The target is prophage P2a protein 54 from Bacilli, possibly just one domain of it: MSFDLGKFLTEGLIDSVNNGLIPSDLATVYAGNYLVKSLITQAQVIQVSDAIVAYKAAQAEAAKQADSSLATQTEDTVH

The starting binder is a 125-residue nanobody: QVQLVESGGGLVQAGGSLRLSCAASGFLSPLEISAWFRRAPGKEREFVAAINGSGRLTYYADSVKGRFTISRDHAKNTVSLQMNSLRPEDTAVYYCAALVPGLRSYYDIDIDEYWGQGTRVTVSA

Co-folded model of the target and the binder:
């Protein structure tokens, strides 16, 4: 019967980060403010944080793959 | 500000179908939640269905699961509720609502709540 607003807000933030709709640092700000307003729980803030960590790890891995193919060329030529 | 306008209500026999539409006059964020609520005479307003800004996440009240479908048309900036297998207990005024989070500052979020005026649905036996 009841609508779980906190779950919907939490999953919405994670969806938005994963699909590039908002930056991850902005998602952190939203999660903190949702907690302060008692719209989500501390466990749900952790859920968002864990998703951001995973997202950043995936972005870092992608950047590492790109850098390994270009790294020596780019850094040697920039002044 | 956002204005919400519902349409599509009417009189229908039990077992019939109706499609409600909610047109938004403003630009909504991917973090918004759009929802349908309903109020039957003498009862409190109850949740029916919700959809997020991207359209990827949906949620339904148990009483309407399998009969109602919420959807979003980004091009028309509308949210729709397809109501099938209608029952007399679905008789109510149906309201479109939107919950739109927005930052006023880094540490101050505003969560704006918008409501339409309602559209009446009557399901006769």
């Amino acid at each position: 019967m009841s609508f779980d607003l906190g779950k919907f807000l939490t999953e919405g933030l994670i969806d938005s980060v994963n699909n590039g709709l908002i930056p991850s640092d902005l998602a952190t700000v939203y999660a903190g403010n949702y907690l302060v307003k008692s719209l989500i729980t501390q466990a749900q803030v952790i859920q968002v944080s864990d998703a951001i960590v995973a997202y950043k790890a995936a972005q870092a891995e992608a950047a590492k793959q790109a850098d390994s193919s270009l790294a020596t060329q780019t850094e040697d030529t920039v002044h | 500000q956002v204005q919400l306008v519902e349409s599509g209500g009417g009189l229908v026999q039990a077992g019939g179908s109706l499609r409600l539409s909610c047109a938004a006059s403003g630009f909504l964020s991917p973090l918004e939640i759009s929802a349908w609520f309903r109020r039957a005479p003498g009862k409190e307003r109850e949740f029916v269905a919700a959809i997020n800004g991207s359209g990827r996440l949906t949620y339904y009240a148990d009483s309407v699961k399998g009969r109602f479908t919420i959807s979003r048309d980004h091009a028309k900036n509308t949210v729709s509720l397809q109501m099938n297998s209608l029952r007399p207990e679905d008789t109510a005024v149906y309201y479109c609502a939107a919950l739109v989070p927005g930052l006023r500052s880094y540490y101050d979020i505003d969560i704006d709540e918008y409501w339409g005026q309602g559209t009446r649905v009557t399901v006769s036996a």

Numbering runs sequentially along each chain and follows no antibody scheme. The site is mostly helical, with a hydrophobic surface that includes target Phe3, Phe8, Leu9, Leu13, Leu21 and Ile22, covered chiefly by the binder's CDR1 and CDR2. Target Glu11, Asp15 and Asn19 form a polar edge, while CDR3 lies along target Val29, Tyr30, Asn33, Tyr34 and Lys37. Every statement about binding here comes from a computed assessment of a predicted structure, and nothing is measured.

## Mutant 1: I51V

Binder Ile51, in CDR2, only grazes target Phe8, and I51V shortens it by one carbon. The mutation is predicted to be harmless but brings no gain. Valine makes the same glancing contact, so the missing methyl group probably matters little. The starting design stays.

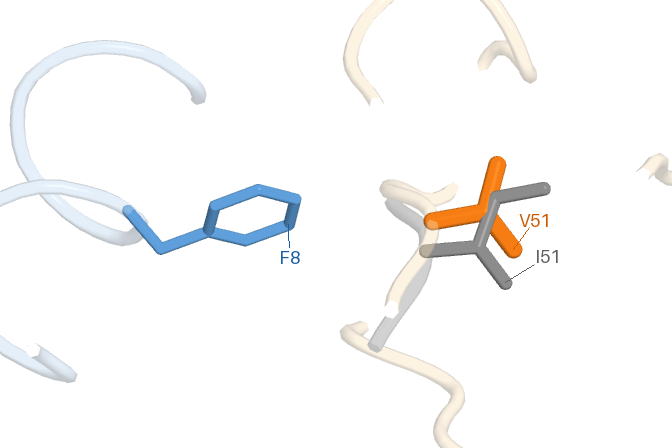
I51V beside target Phe8, with the old side chain in gray, the new one in orange and target residues in blue. Throughout, dashed lines are the polar contacts of just the one model drawn; the text counts only contacts that most of the models share.

## Mutant 2: I109L

I109L changes a CDR3 residue that rests against target Tyr30, Asn33, Tyr34 and Lys37. Predicted affinity increases, making this the best design so far. Leucine keeps those neighbors and adds a backbone hydrogen bond to target Lys37, while binder Leu103 gains contact with target Asn33. Moving the side-chain branch away from the backbone may let the loop settle more closely against the helix.

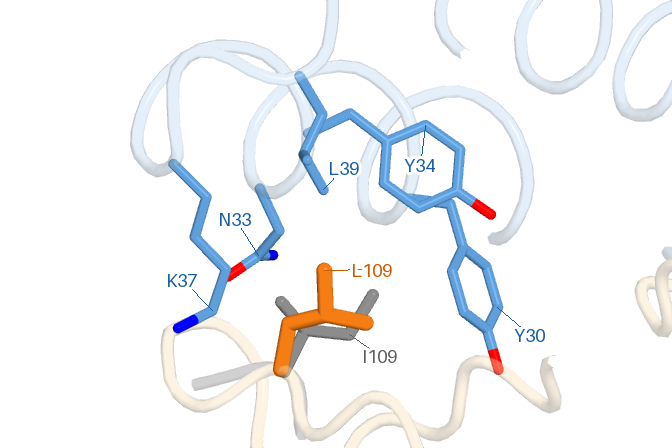
I109L among target Tyr30, Asn33, Tyr34, Lys37 and Leu39.

## Mutant 3: Y107D

Binder Tyr107 brushes target Asn33, and Y107D replaces its ring with a short acid. Predicted binding is weaker, and the mutant is set aside. The aspartate has no lasting contact with the target. Binder Leu103 also loses target Val29, and binder Tyr106 loses its backbone hydrogen bond to target Asn33, suggesting an indirect effect on how this version of CDR3 sits.

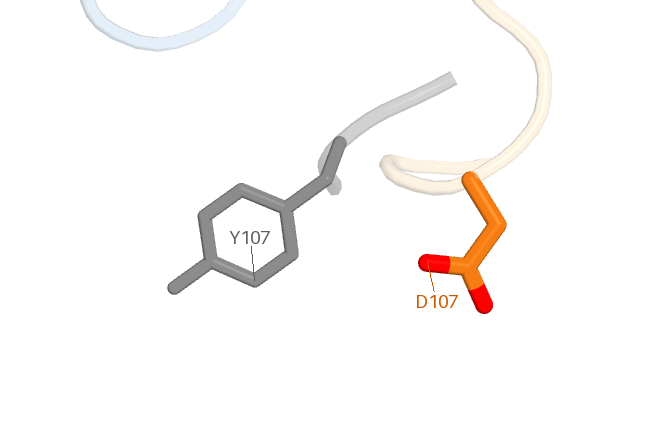
Y107D, with the old binder laid onto the new pose and no target residue close enough to draw.

## Mutant 4: I51Y

I51Y puts a large aromatic ring in place of binder Ile51, which skims target Phe8. Predicted affinity decreases sharply, and the mutation is dropped. The binder can no longer be placed reliably on the target, so there are no new contacts to read. This position usually faces the nanobody core, which may accommodate valine but not tyrosine.

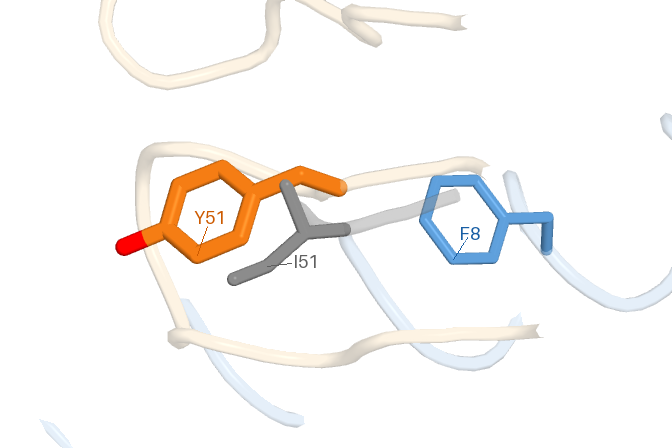
I51Y beside target Phe8.

## Mutant 5: E32D/P101F/Y107D

In the best design so far, binder Glu32 has no stable target partner, Pro101 lies against target Tyr34, and binder Tyr107 brushes target Asn33. Together, E32D/P101F/Y107D is predicted to boost binding greatly, and all three mutations are carried forward.

Binder Phe101 reaches both Leu9 and Tyr34 of the target, while the two aspartates add no contacts. Binder Ile111 gains target Lys37. Some contacts go: the hydrogen bond from binder Ser54 to target Asp15, and the packing of binder Leu103 and Tyr106 against target Asn33 and Val29, respectively. A ring bridging two hydrophobic side chains is the likeliest source of the gain, especially as Y107D alone is predicted to be harmful, but no mutant isolates P101F.

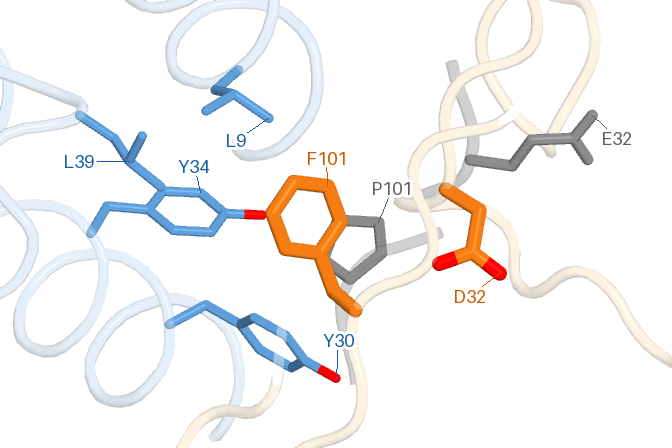
P101F and E32D, with target Leu9, Tyr30, Tyr34 and Leu39.

## Mutant 6: P30V/F101L/L109P

Here binder Pro30 starts against target Leu21, binder Phe101 against target Leu9 and Tyr34, and binder Leu109 against target Tyr30, Asn33, Tyr34 and Lys37. P30V/F101L/L109P is predicted to be very harmful and is not kept.

Binder Val30 only grazes target Ile22, and binder Leu101 holds target Leu9 alone. Binder Pro109 keeps the backbone hydrogen bond to target Lys37 but loses both tyrosines. Binder Tyr106 loses its bond to target Asn33, although binder Leu103 picks up that residue and binder Ile111 gains target Leu39. Uncovering the target's tyrosines plausibly does the damage, though the mutations cannot be separated.

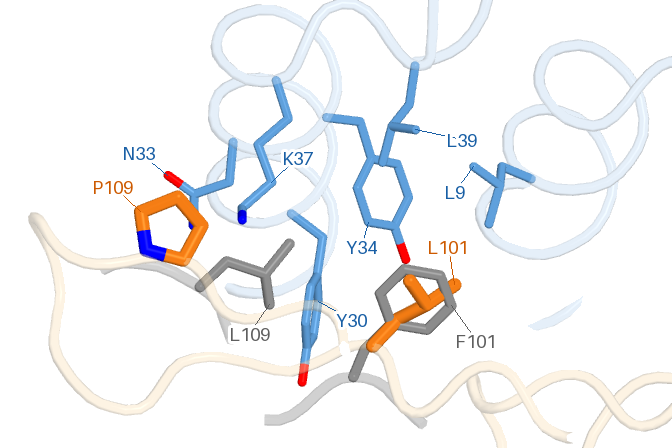
L109P and F101L, with target Leu9, Tyr30, Asn33, Tyr34, Lys37 and Leu39.

## Mutant 7: P30V/S34T/G102R

P30V/S34T/G102R replaces binder Pro30, which contacts target Leu21, along with binder Ser34 and Gly102, neither of which consistently meets the target. Predicted binding is stronger, and this becomes the best design so far.

Binder Val30 lightly touches target Ser16, Leu21 and Ile22, and the threonine and arginine find no regular partner. Binder Tyr59 now meets target Ser2 and hydrogen bonds to its backbone, while binder Leu109 loses its packing against target Lys37. These contacts do not clearly explain the gain.

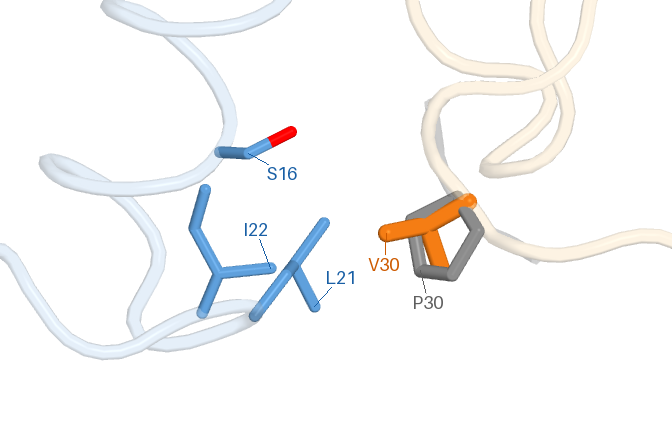
P30V near target Ser16, Leu21 and Ile22.

## Mutant 8: S54P/T58S/F101N

Binder Ser54 and Thr58 make marginal contact with target Leu21 and Phe8, respectively, whereas binder Phe101 spans target Leu9 and Tyr34. With S54P/T58S/F101N, predicted affinity decreases, so the mutant is discarded.

Binder Pro54 sits more fully on target Leu21, and binder Ser58 remains peripheral. Binder Asn101 contacts target Tyr30 and hydrogen bonds to target Tyr34 but gives up Leu9. Binder Leu109 and Ile111 gain target Lys37 and Tyr34, respectively, and binder Tyr59 leaves target Ser2. An amide is costly to strip of water and may be a poor substitute for the ring, though the CDR2 mutations could contribute.

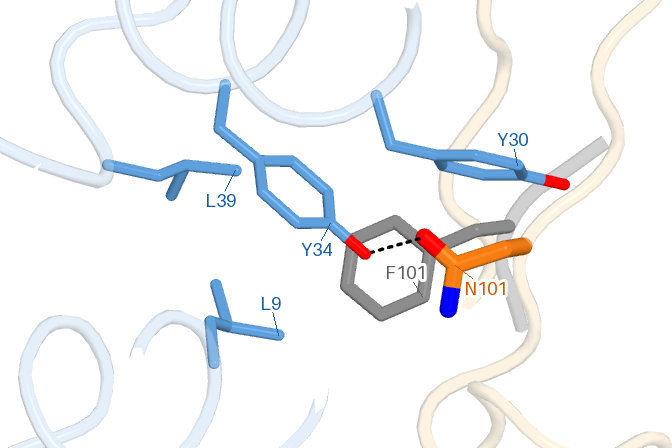
F101N among target Leu9, Tyr30, Tyr34 and Leu39.

## Mutant 9: L57I/Y59K/Y106K

Binder Leu57 touches target Phe8 and Glu11, binder Tyr59 covers target Ser2, Phe3 and Phe8, and binder Tyr106 makes a backbone hydrogen bond to target Asn33. L57I/Y59K/Y106K leaves predicted binding about the same and is not adopted.

Binder Ile57 adds target Asp15, and binder Lys106 keeps the backbone bond while adding target Val29. Binder Lys59 loses target Ser2 but retains both phenylalanines. It also forms a salt bridge with target Glu11, whose benefit may be offset by the nearby positive charge of target Lys7.

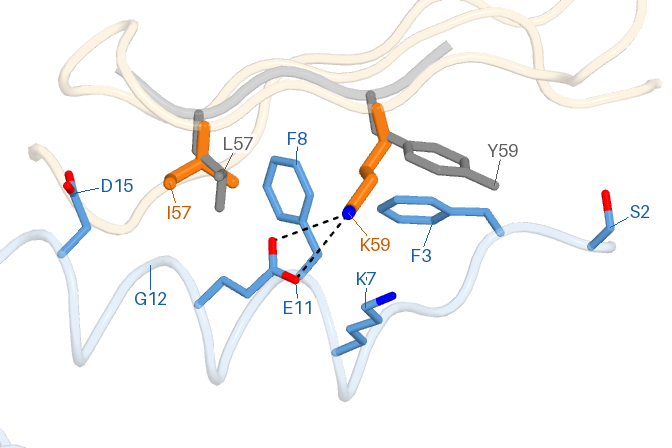
Y59K and L57I, with target Ser2, Phe3, Lys7, Phe8, Glu11 and Asp15.

## Mutant 10: T58Q/Y59A/D107E

T58Q/Y59A/D107E removes the binder's Tyr59 ring from target Ser2, Phe3 and Phe8, and lengthens binder Thr58 and Asp107, which skim target Phe8 and Asn33. The combination is predicted to be harmless, and the best design so far stands. The glutamine and glutamate stay marginal. Alanine loses target Ser2 yet still touches both phenylalanines, suggesting that the useful packing here happens close to the backbone.

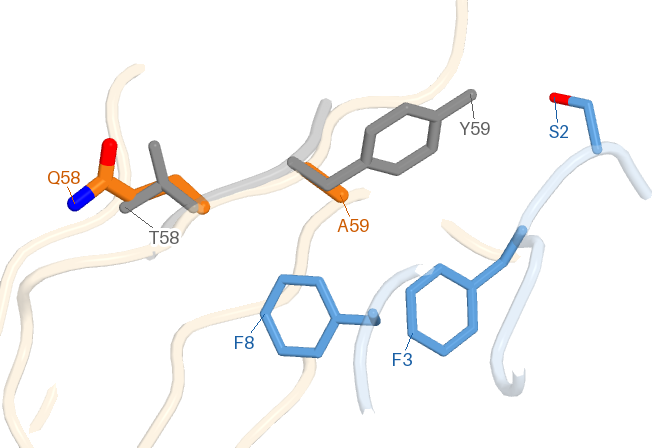
Y59A and T58Q, with target Ser2, Phe3 and Phe8.

## Mutant 11: I111E

Binder Ile111 leans on target Lys37, and I111E makes it acidic. Predicted affinity hardly moves, so isoleucine stays. The glutamate lies against target Leu39 and forms no salt bridge with the lysine. Binder Phe101 gains target Leu39 and binder Leu109 regains target Lys37, while binder Tyr59 loses its packing with target Ser2. These shifts may simply balance out.

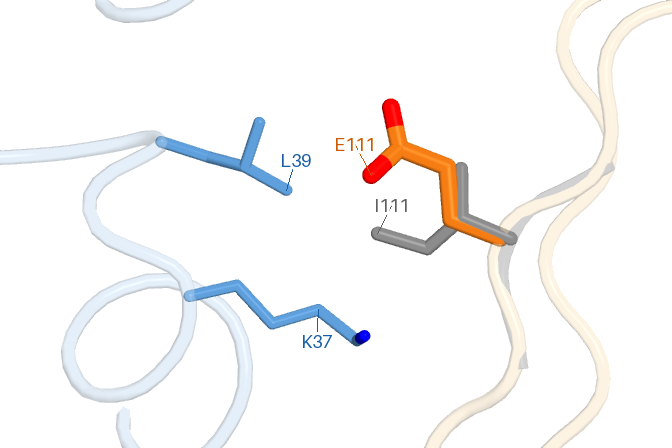
I111E beside target Lys37 and Leu39.

## Mutant 12: R56K

Binder Arg56 forms a salt bridge with target Asp15 and a hydrogen bond to target Asn19, and R56K preserves its charge. The mutation is predicted to diminish binding and is rejected. Lysine still touches target Asn19 but makes neither polar interaction, and binder Tyr59 lets go of target Ser2. Arginine's longer reach and broad guanidinium group probably let it serve both partners at once.

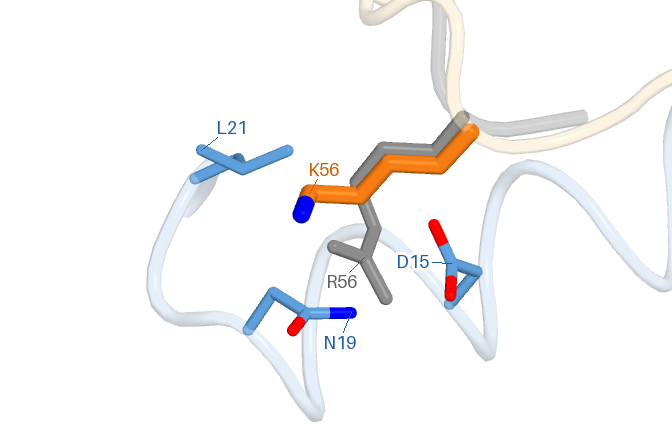
R56K with target Asp15, Asn19 and Leu21.

## Mutant 13: N52S

N52S shortens binder Asn52, which sits against target Phe8. Predicted binding is essentially unchanged, and the mutation is not retained. Serine still meets the ring, so the amide seems dispensable. Binder Tyr59 loses its packing with target Ser2 at no evident cost.

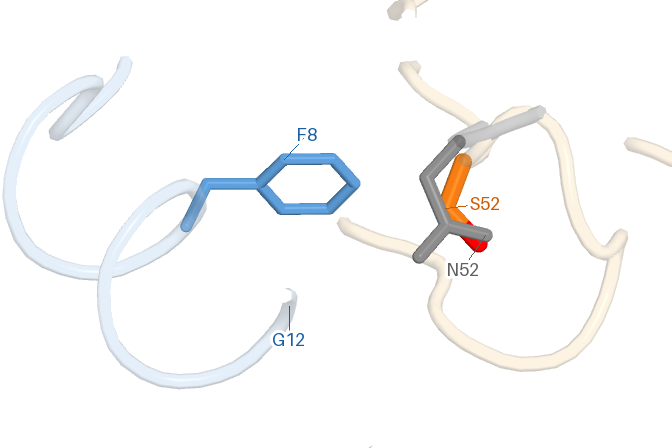
N52S beside target Phe8 and Gly12.

## Mutant 14: Y59T

Y59T alters only binder Tyr59, which covers target Phe3 and Phe8 and bonds to the backbone of target Ser2. The predicted effect is neutral, and tyrosine stays. Threonine keeps both phenylalanines and loses the serine, as lysine and alanine do. That hydrogen bond therefore appears to be worth little, perhaps because the target's N-terminus is mobile.

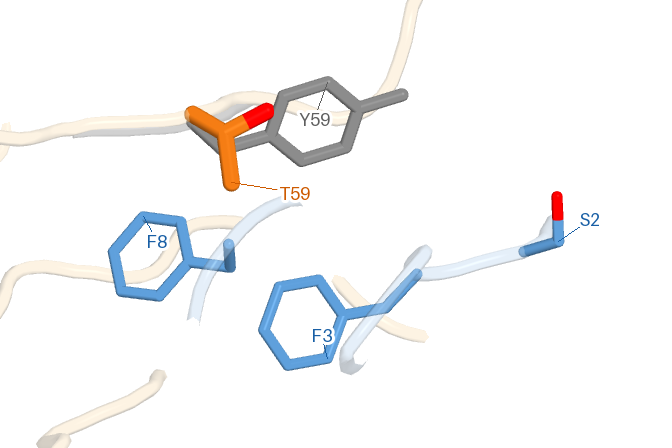
Y59T with target Ser2, Phe3 and Phe8.

## Mutant 15: G53S

Binder Gly53 makes no sustained contact with the target, and G53S gives it a small side chain. Predicted binding is much weaker, so glycine is retained. The serine does not engage the target either. Binder Ile33 loses target Leu9 and binder Tyr59 loses target Ser2, while binder Val30 and Leu109 gain target Leu21 and Lys37. These shifts hardly explain so large a drop; CDR2 may need a backbone conformation or tight fit that favors glycine.

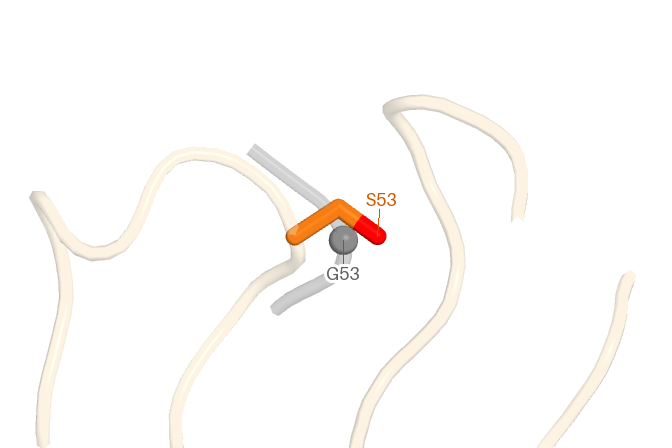
G53S, with no target residue close enough to draw.

## Mutant 16: D107E

D107E adds a methylene group to binder Asp107, at the fringe of target Asn33. Predicted affinity holds level, and the mutation is left out. Glutamate is just as peripheral, which probably explains why either acid serves. Binder Tyr59 again parts from target Ser2.

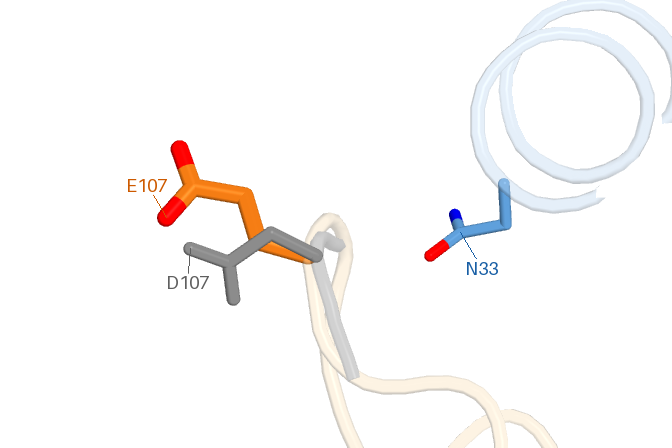
D107E near target Asn33.

## Mutant 17: I111F

I111F introduces a ring where binder Ile111 meets target Lys37. It is predicted to be harmless, with no advantage, and is not carried forward. The phenylalanine touches target Lys37 and Leu39, binder Phe101 also reaches that leucine, and binder Tyr59 loses target Ser2. Since isoleucine, glutamate and phenylalanine fare alike, this is probably a partly exposed rim position.

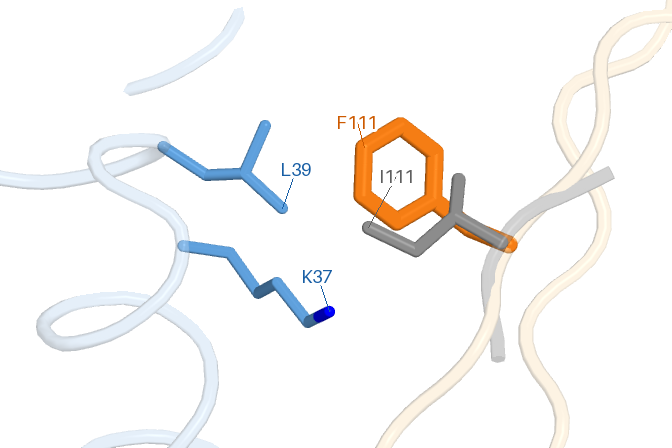
I111F beside target Lys37 and Leu39.

## The final design

The best design overall is mutant 7, which carries P30V/E32D/S34T/P101F/G102R/Y107D/I109L: QVQLVESGGGLVQAGGSLRLSCAASGFLSVLDITAWFRRAPGKEREFVAAINGSGRLTYYADSVKGRFTISRDHAKNTVSLQMNSLRPEDTAVYYCAALVFRLRSYDDLDIDEYWGQGTRVTVSA

Its predicted binding is much stronger than that of the starting design, and its interface is modelled with confidence.

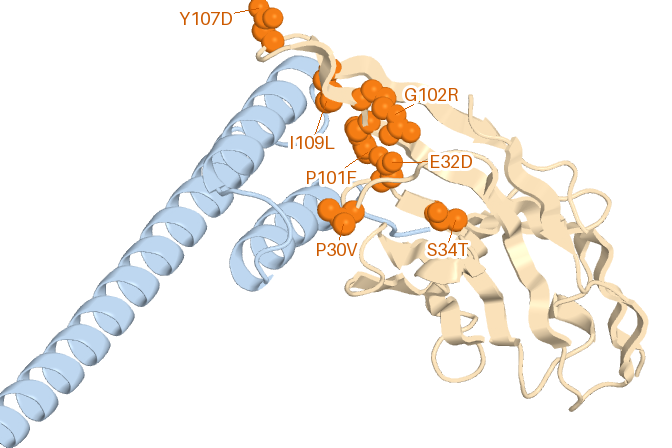
The final complex, with the target in pale blue, the binder in pale orange and side chains that differ from the start as orange spheres.

## What this target wants

The predictions favor broad hydrophobic coverage. Binder Leu31 and Ile33 cover target Phe8, Leu9, Leu13, Ile22 and Tyr30, binder Phe47 and Ala50 meet target Phe3, and binder Leu99 and Leu103 reach target Leu5, Val29 and Tyr30, although none of these positions is varied here. Among those that are, the predictions favor leucine at binder position 109, against target Tyr30 and Tyr34, and probably phenylalanine at 101, bridging target Leu9 and Tyr34. At the polar edge they favor binder Arg56, which engages both target Asp15 and Asn19.

The predictions also favor a binder that keeps Gly53 and a modest aliphatic residue at 51, although neither offers much direct contact. Binder positions 52, 59 and 111 tolerate the substitutions tried, and 107 takes either acid in the final design. The changes to avoid, on these predictions, are a bulky ring at 51, even a small side chain like serine at 53, and lysine at 56. Smaller or polar residues at 101 and proline at 109 also look unfavorable, though that evidence comes only from combined mutations.